# Side-chain replacements in a nanobody directed at TFB5

The target is general transcription and DNA repair factor IIH subunit TFB5 from Chlamydomonadales: MVSAKKGTLLRSDVPTKVYIVHLNSQYKAEGKKEFIIADLDERTLLINPAYLDEIRAALKKYSDELTFEPTEKQPGQQ

The starting nanobody has the sequence: DVQLQASGGGSVQAGGSLRLSCVASQNGIIIKTMGWYRQVPGSQRERVALIHNEYVWLAGSVEGRFTISRDNAKNSIYLQMNNLKPEDSAVYYCRAYRGGSYWGQGTQVTVSS

Folding the sequences together gives this model.
């Protein structure tokens, strides 16, 4: 009897998926366990649910960094 | 190339069960990632279930009623569909992910109330 483990399907926009794939590569390079089970398409990943909270935290930090100066114009540069 | 043969569709009354099978015809190749999708006319295909090695995923609408499994010796996956509802009626397609995406021809599931 094959014991099944649950995976979590994560859908995002394309830039966010690129970031998540990069994070997974950093994990591998640091000797950590990879959390991407399968790369299904440009916006969809099957991930190990044990890492969901960690991924959510990384995405929040990533999103916060993007909002500091998302559309700021520099009207008086020297 | 991978060719997929899906079978096991049919007509059942609500509350009934069906078991879909999908056989990949690719000698010597084990397909790690496969799944089931379904489509009603006029809609996009919907993901129903995925399997990668021992990892599975099921759509919320079918969780607790459907089970996906595999038999690597037969290069096959299965979808056990229990407590079927009329909204489960669709053409069911199996899909394999190997360097690209491969689709079966589909099998009709019809659930009458």
């Amino acid at each position: 009897m094959v014991s099944a483990k649950k995976g979590t399907l994560l859908r995002s926009d394309v830039p966010t998926k690129v970031y998540i794939v990069h994070l997974n590569s950093q994990y591998k390079a640091e000797g950590k366990k990879e959390f991407i089970i399968a790369d299904l398409d440009e916006r969809t990943l099957l991930i190990n649910p044990a890492y969901l909270d960690e991924i959510r935290a990384a995405l929040k930090k990533y999103s916060d960094e993007l909002t500091f100066e998302p559309t700021e114009k520099q009207p008086g540069q020297q | 190339d991978v060719q997929l043969q899906a079978s096991g569709g049919g007509s059942v009354q609500a509350g009934g069960s069906l078991r879909l099978s999908c056989v990949a015809s690719q000698n010597g190749i084990i397909i790690k990632t496969m799944g089931w999708y379904r489509q009603v006319p006029g809609s996009q295909r919907e993901r129903v279930a995925l399997i990668h090695n021992e990892y599975v995923w099921l759509a919320g609408s079918v969780e607790g009623r459907f089970t996906i499994s595999r038999d690597n010796a037969k290069n096959s996956i299965y979808l056990q569909m229990n407590n079927l509802k009329p909204e489960d009626s669709a053409v069911y397609y199996c899909r394999a992910y190997r360097g690209g995406s491969y689709w079966g021809q589909g099998t009709q599931v019809t659930v009458s109330s």

The site comprises the target's segment from Ser3 to Arg11, strand residues from Ile37 to Asp41, and nearby Thr44, Leu46, Asn48 and Pro49. The binder meets it mainly through CDR2, assisted by CDR3 and the framework. Numbering is sequential along each chain and follows no antibody scheme.

All structures and binding effects come from computation rather than measurement. Each variant is built on, and compared with, the current lead, initially the starting design.

## Glutamine in place of Tyr55

The binder's Tyr55, in CDR2, packs against target Lys5 and Ile37. Should glutamine be placed here, recognition of the target is predicted to deteriorate sharply. No reliable binding arrangement emerges, suggesting that a flexible amide cannot substitute for the ring's broad surface.

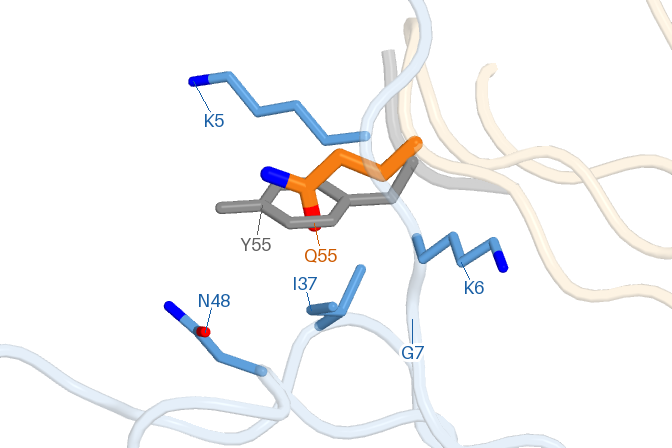
Glutamine (orange) in place of Tyr55 (gray), overlaid on the earlier pose beside target Lys5, Ile37 and Asn48 (blue). Each close-up shows one of several predicted models, with close polar atoms joined by dashes; the discussion ignores those that don't recur across predictions.

## Leucine, phenylalanine and phenylalanine in place of Val56, Trp57 and Tyr97

In CDR2, Val56 rests on target Ala4 and pairs its backbone with Lys5 and Gly7, while Trp57 covers target Leu9 and Leu46. Tyr97, in CDR3, lies against target Leu40. In this variant, the binder's modelled hold is weaker. The complex is too uncertain to assign the loss to any one replacement.

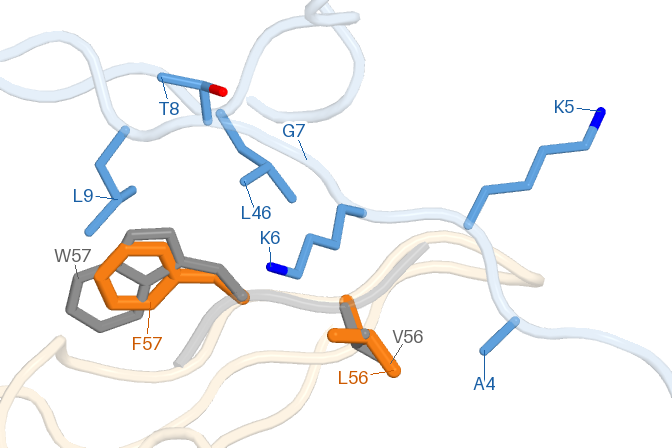
Leucine and phenylalanine in place of Val56 and Trp57, with target Ala4, Lys5, Leu9 and Leu46.

## Methionine, phenylalanine and tryptophan in place of Thr33, His52 and Tyr97

Thr33, in CDR1, grazes target Ala38 and Leu40, and Tyr97 packs on the latter. His52, in CDR2, contacts target Ile37 and hydrogen-bonds to its backbone. The computed effect on binding is a large reduction, with no dependable pose. Phenylalanine cannot form the histidine's hydrogen bond, but that is only one possible cause.

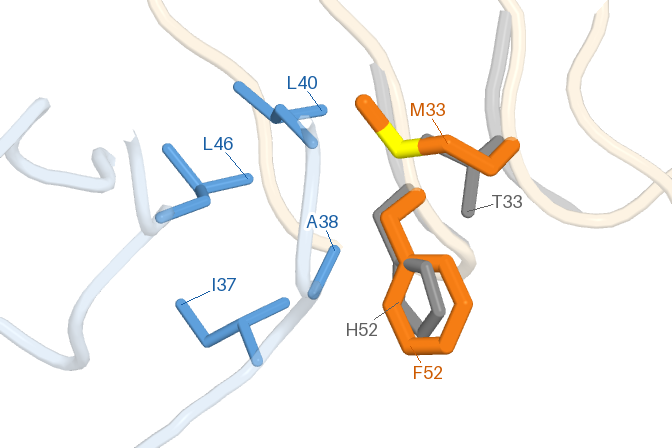
Phenylalanine and methionine in place of His52 and Thr33, with target Ile37, Ala38 and Leu40.

## Asparagine in place of Tyr55

This replacement puts a short amide where the ring meets target Lys5 and Ile37. Judged against the current lead, it confers greatly diminished predicted binding. The binder again lacks a convincing placement, which suggests that the ring supplies packing neither amide can.

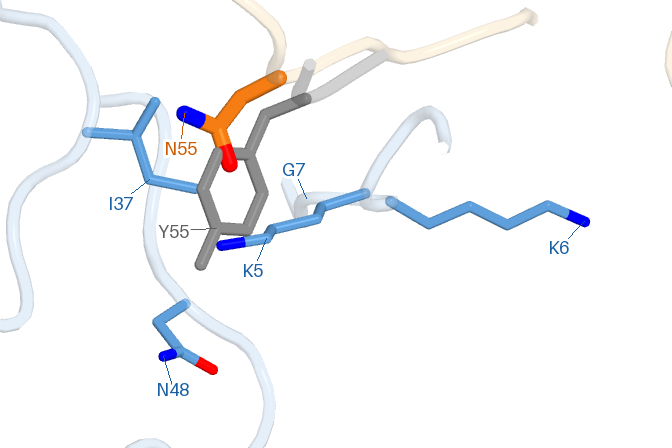
Asparagine in place of Tyr55, with target Lys5, Ile37 and Asn48.

## Tryptophan in place of Tyr97

Should tryptophan alone replace the tyrosine lying on target Leu40, recognition is expected to improve. Trp97 keeps that packing and adds a hydrogen bond to the leucine's backbone. The indole seems suited to both tasks, offering a nonpolar face and an NH donor. This variant becomes the current lead.

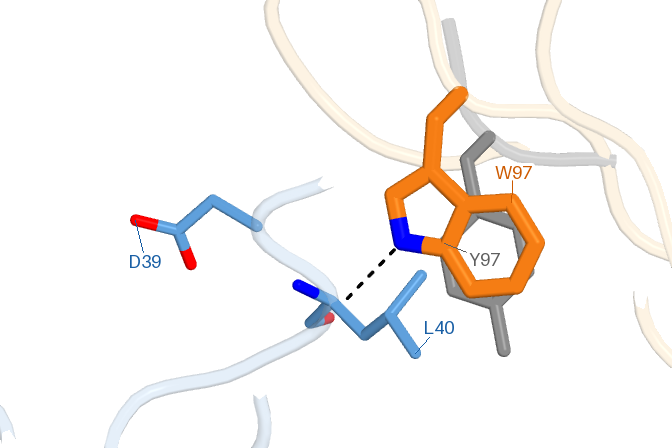
Tryptophan in place of Tyr97, with target Asp39 and Leu40.

## Tyrosine in place of Thr33

The binder's small Thr33 only skims target Ala38 and Leu40. In the tyrosine variant, the predicted hold is much weaker. No trustworthy pose is found, perhaps because the space cannot accommodate so long a side chain.

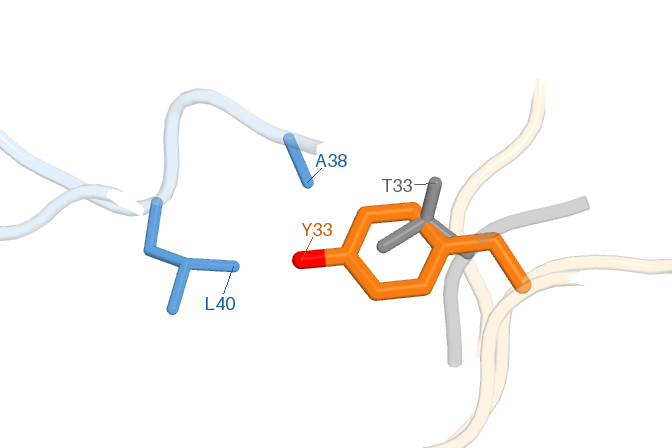
Tyrosine in place of Thr33, with target Ala38 and Leu40.

## Tryptophan in place of Tyr55

In the current lead, Tyr55 packs against target Lys5, Ile37 and Asn48 and hydrogen-bonds to the last. The modelled effect of tryptophan on binding is an improvement. Trp55 gives up the hydrogen bond but extends the packing to target Lys6 and Gly7, so aromatic area appears to matter more than the hydroxyl. Trp55 is carried forward alongside Trp97.

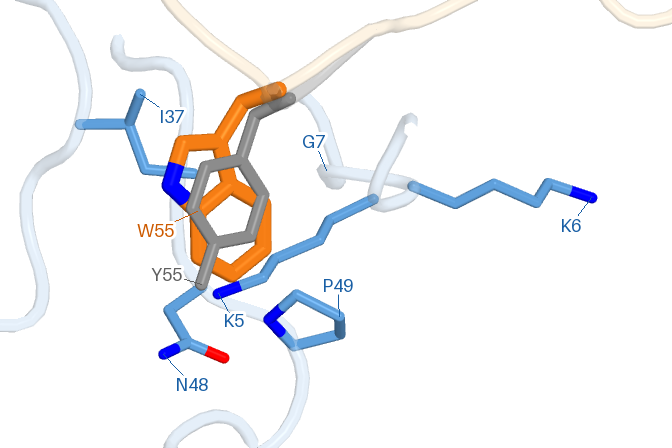
Tryptophan in place of Tyr55, with target Lys5, Lys6, Gly7, Ile37 and Asn48.

## Alanine, phenylalanine and methionine in place of Trp55, Arg95 and Trp97

Trp55 spans target Lys5 to Gly7, Ile37 and Asn48. In CDR3, Arg95 brushes target Leu40, which Trp97 grips. Together, the replacements confer greatly diminished computed binding and leave the pose unresolved. Removing both indoles is a plausible cause, although the individual contributions cannot be separated.

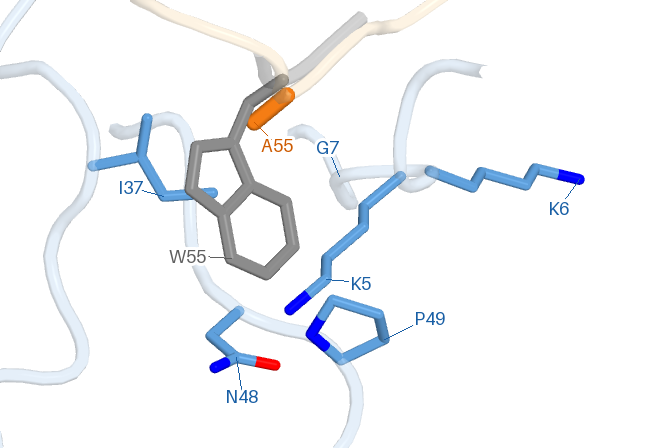
Alanine in place of Trp55, with target Lys5, Ile37 and Asn48.

## Phenylalanine in place of Thr33

Should phenylalanine replace this threonine, which lightly touches target Ala38 and Leu40, recognition is predicted to deteriorate. Yet Phe33 packs against both residues, and the binder's Leu50 also settles onto target Leu40. These added contacts do not explain the loss, though the result with tyrosine likewise suggests that a ring fits poorly here.

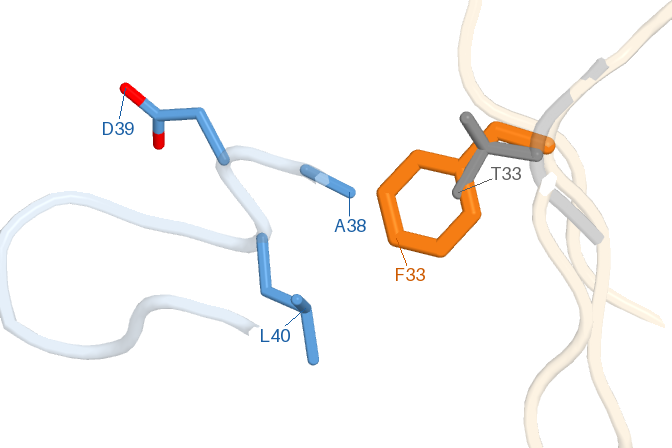
Phenylalanine in place of Thr33, with target Ala38, Asp39 and Leu40.

## Isoleucine, serine and asparagine in place of Leu50, Glu54 and Arg95

Leu50, in CDR2, grazes target Leu9 and Leu40, and Arg95 grazes the latter. Glu54 engages target Lys5 through packing, a salt bridge and a backbone hydrogen bond. In this variant, the expected hold is weaker.

Ser54 keeps only the backbone bond, Asn95 makes no lasting contact, and Trp57 leaves target Leu46. In return, Ile50 packs on target Leu40 and Trp55 reaches target Pro49. The lost salt bridge may contribute, but its effect is not isolated.

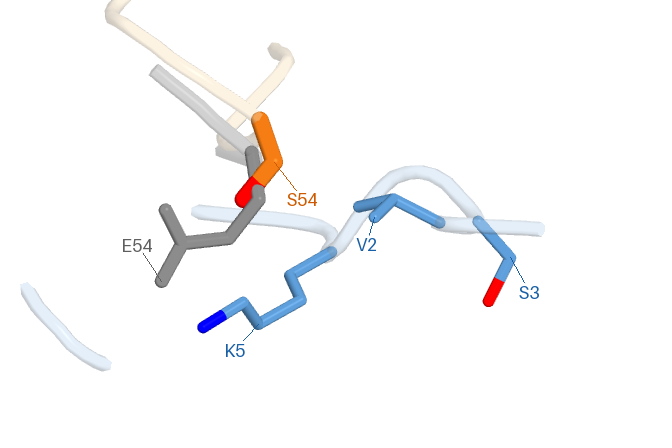
Serine in place of Glu54, with target Val2, Ser3 and Lys5.

## Glutamine in place of Arg95

Arg95 has only marginal contact with target Leu40. The predicted effect of glutamine on binding is a reduction. Gln95 makes no persistent contact with the target. So faint an interaction hardly explains the loss, and the arginine's charge or support of neighbouring binder residues may matter.

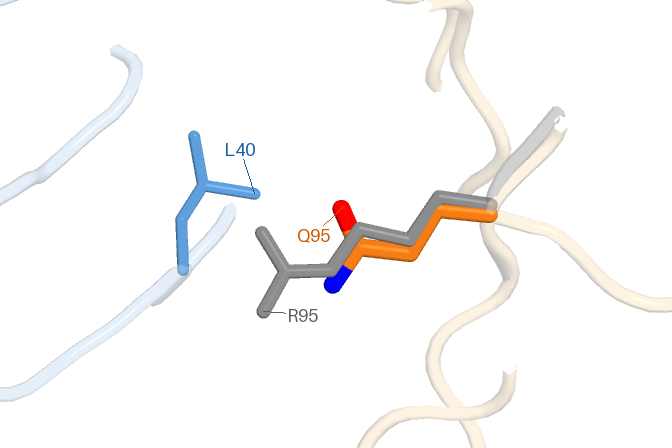
Glutamine in place of Arg95, with target Leu40.

## Isoleucine in place of Val56

Val56 sits on target Ala4, its backbone bonded to target Lys5 and Gly7. Isoleucine confers essentially no change in modelled binding. It preserves these interactions and adds packing on target Lys6, while Trp55 reaches target Pro49. Backbone pairing, which both β-branched residues favor, is probably the main role here. The current lead keeps valine.

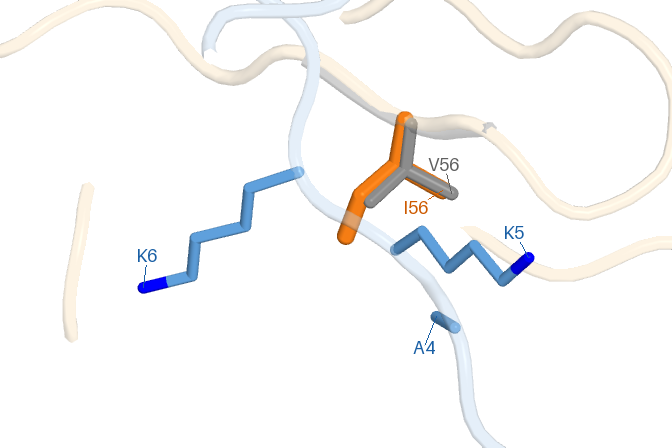
Isoleucine in place of Val56, with target Ala4, Lys5 and Lys6.

## Tyrosine in place of Trp97

Trp97 both packs against target Leu40 and bonds to its backbone. Should tyrosine be restored, recognition is expected to deteriorate. The packing survives but the hydrogen bond disappears, supporting the inference that this bond contributes to tryptophan's advantage.

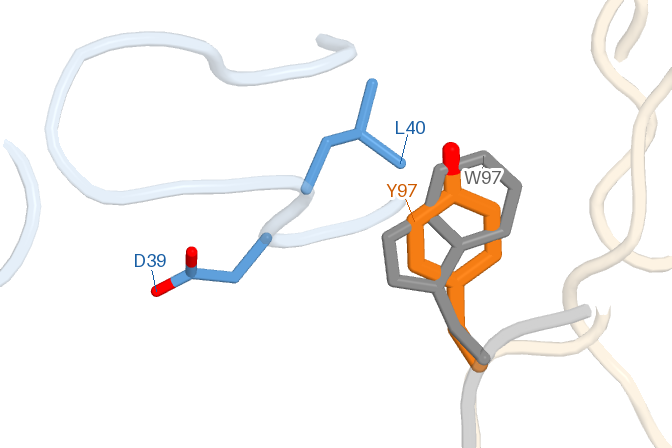
Tyrosine in place of Trp97, with target Asp39 and Leu40.

## Valine, aspartate and histidine in place of Ile29, Asn53 and Arg98

These binder residues lie in CDR1, CDR2 and CDR3 respectively, and none touches the target consistently. In this variant, the computed hold is stronger. The new residues make no steady contact either, so direct interactions do not explain the gain. Loop shape or overall charge may be involved, and no single replacement can be credited. All three enter the current lead.

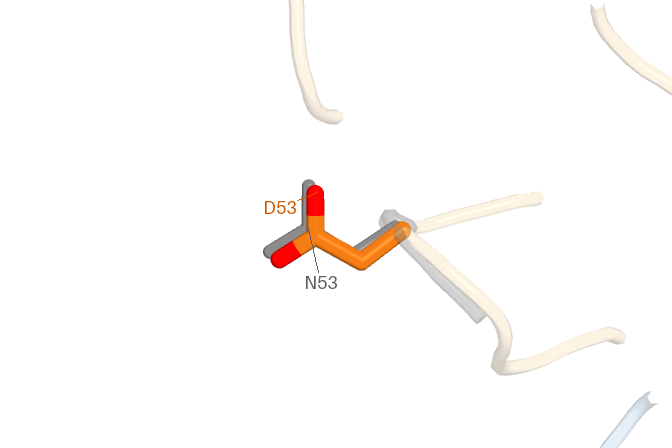
Aspartate in place of Asn53, with no target residue near enough to draw.

## Methionine, glutamine and glutamine in place of His52, Trp55 and Val56

His52 bonds to the backbone of target Ile37, Trp55 covers the patch from target Lys5 to Ile37 and Pro49, and Val56 rests on target Ala4. The predicted effect on binding is a large reduction, and no credible pose remains. Glutamine at 55 was damaging by itself earlier, so it may suffice as an explanation.

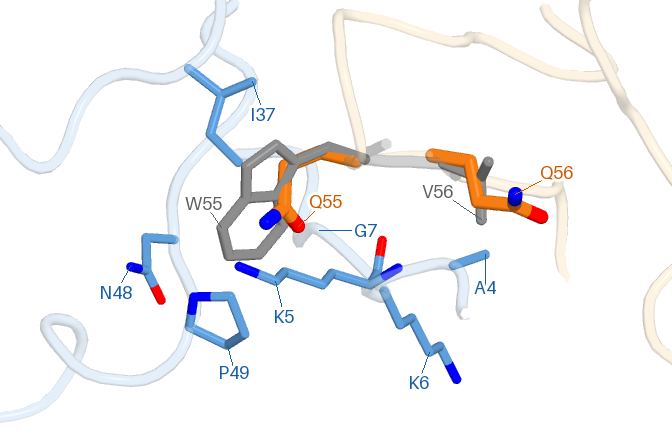
Glutamines in place of Trp55 and Val56, overlaid on the earlier pose with target Ala4, Lys5, Ile37 and Asn48.

## Isoleucine in place of Trp55

Trp55 contacts target Lys5, Lys6, Gly7, Ile37, Asn48 and Pro49. Judged against the current lead, isoleucine confers greatly diminished modelled binding. Ile55 reaches only Lys5 and Ile37, and the binder's Glu54 stops packing on that lysine. Hydrophobicity alone seems insufficient without a wide, flat ring.

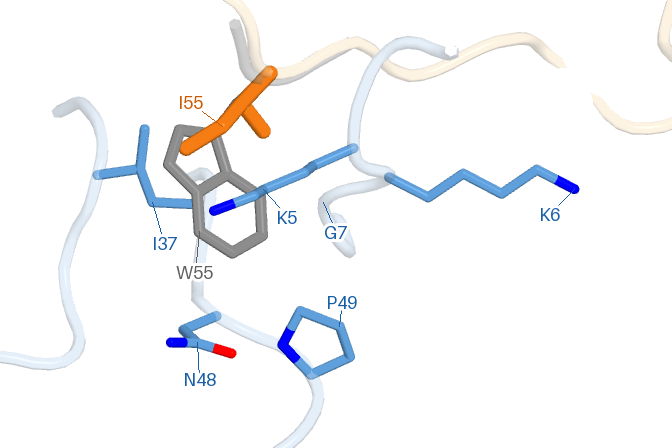
Isoleucine in place of Trp55, with target Lys5, Ile37, Asn48 and Pro49.

## Leucine, serine and tyrosine in place of Val56, Arg95 and Trp97

Val56 adjoins target Ala4, while Arg95 skims target Leu40 and Trp97 packs and bonds there. Should all three be replaced, recognition is predicted to deteriorate sharply.

Leu56 retains the valine's contacts, but Ser95 has no steady contact and Tyr97 lacks the hydrogen bond. The binder's framework Arg47 also loses its packing on target Leu9. Separate replacements at 95 and 97 were each unfavorable, so their costs may accumulate here.

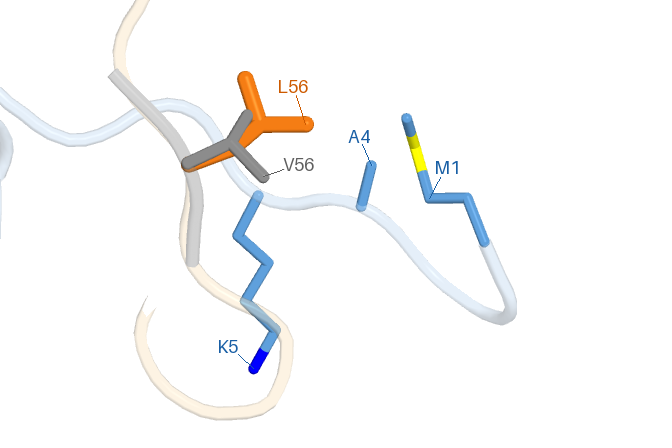
Leucine in place of Val56, with target Met1, Ala4 and Lys5.

## Isoleucine in place of Leu50

Leu50 lies just within reach of target Leu9 and Leu40. In the isoleucine variant, the expected hold is about unchanged. Ile50 packs on target Leu40 while Trp57 loses target Leu46, and these shifts may cancel. The current lead keeps leucine.

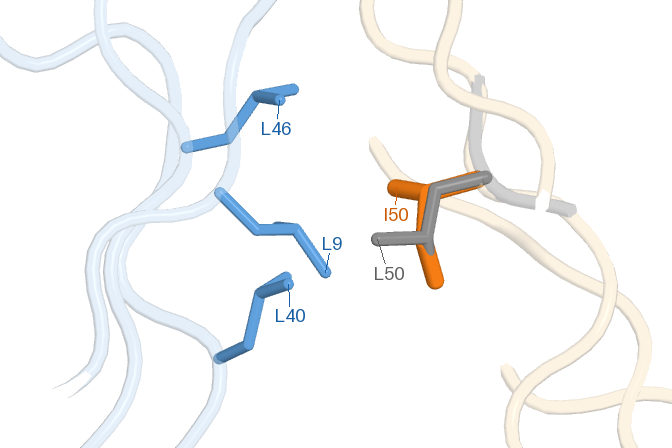
Isoleucine in place of Leu50, with target Leu9, Leu40 and Leu46.

## The resulting design and what the target asks of a binder

The best design carries Val29, Asp53, Trp55, Trp97 and His98. It is predicted to bind far better than the starting nanobody, through a confidently modelled interface.

Its sequence is: DVQLQASGGGSVQAGGSLRLSCVASQNGVIIKTMGWYRQVPGSQRERVALIHDEWVWLAGSVEGRFTISRDNAKNSIYLQMNNLKPEDSAVYYCRAWHGGSYWGQGTQVTVSS

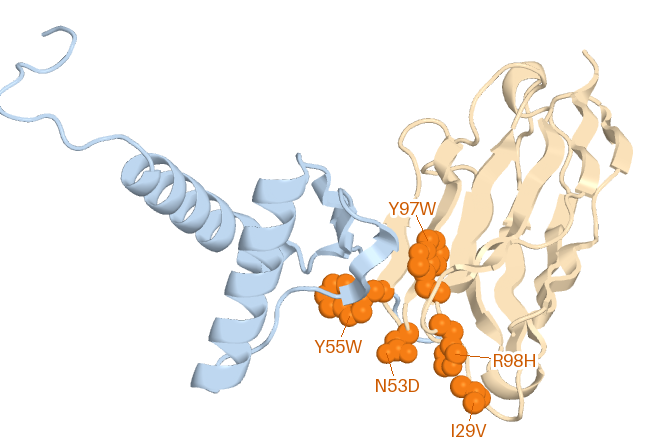
The final complex, with the target pale blue, the binder pale orange and side chains that differ from the start as orange spheres.

The predictions favor tryptophan at two binder positions. At 55, its broad ring covers the target from Lys5 to Gly7 together with Ile37, Asn48 and Pro49. At 97, it combines packing on target Leu40 with a backbone hydrogen bond. Between CDR2 and the target, Glu54 and Val56 pair with the backbone at Lys5 and Gly7, and isoleucine serves about equally at 56, as it does at 50.

The modelled interface also uses His52 against target Ile37 and Trp57 over target Thr8, Leu9 and Leu46. Salt bridges join binder Glu54, Glu63 and Arg47 to target Lys5, Lys6 and Asp41 respectively, although Arg47 also lies near the like-charged target Arg11. None of these binder residues was replaced alone, so their individual importance remains uncertain.

The predictions disfavor amide or aliphatic side chains at 55, tyrosine at 97, aromatic rings at 33 and the loss of Arg95. Added contact does not in itself ensure better predicted binding, and residues that scarcely touch the target can still affect it.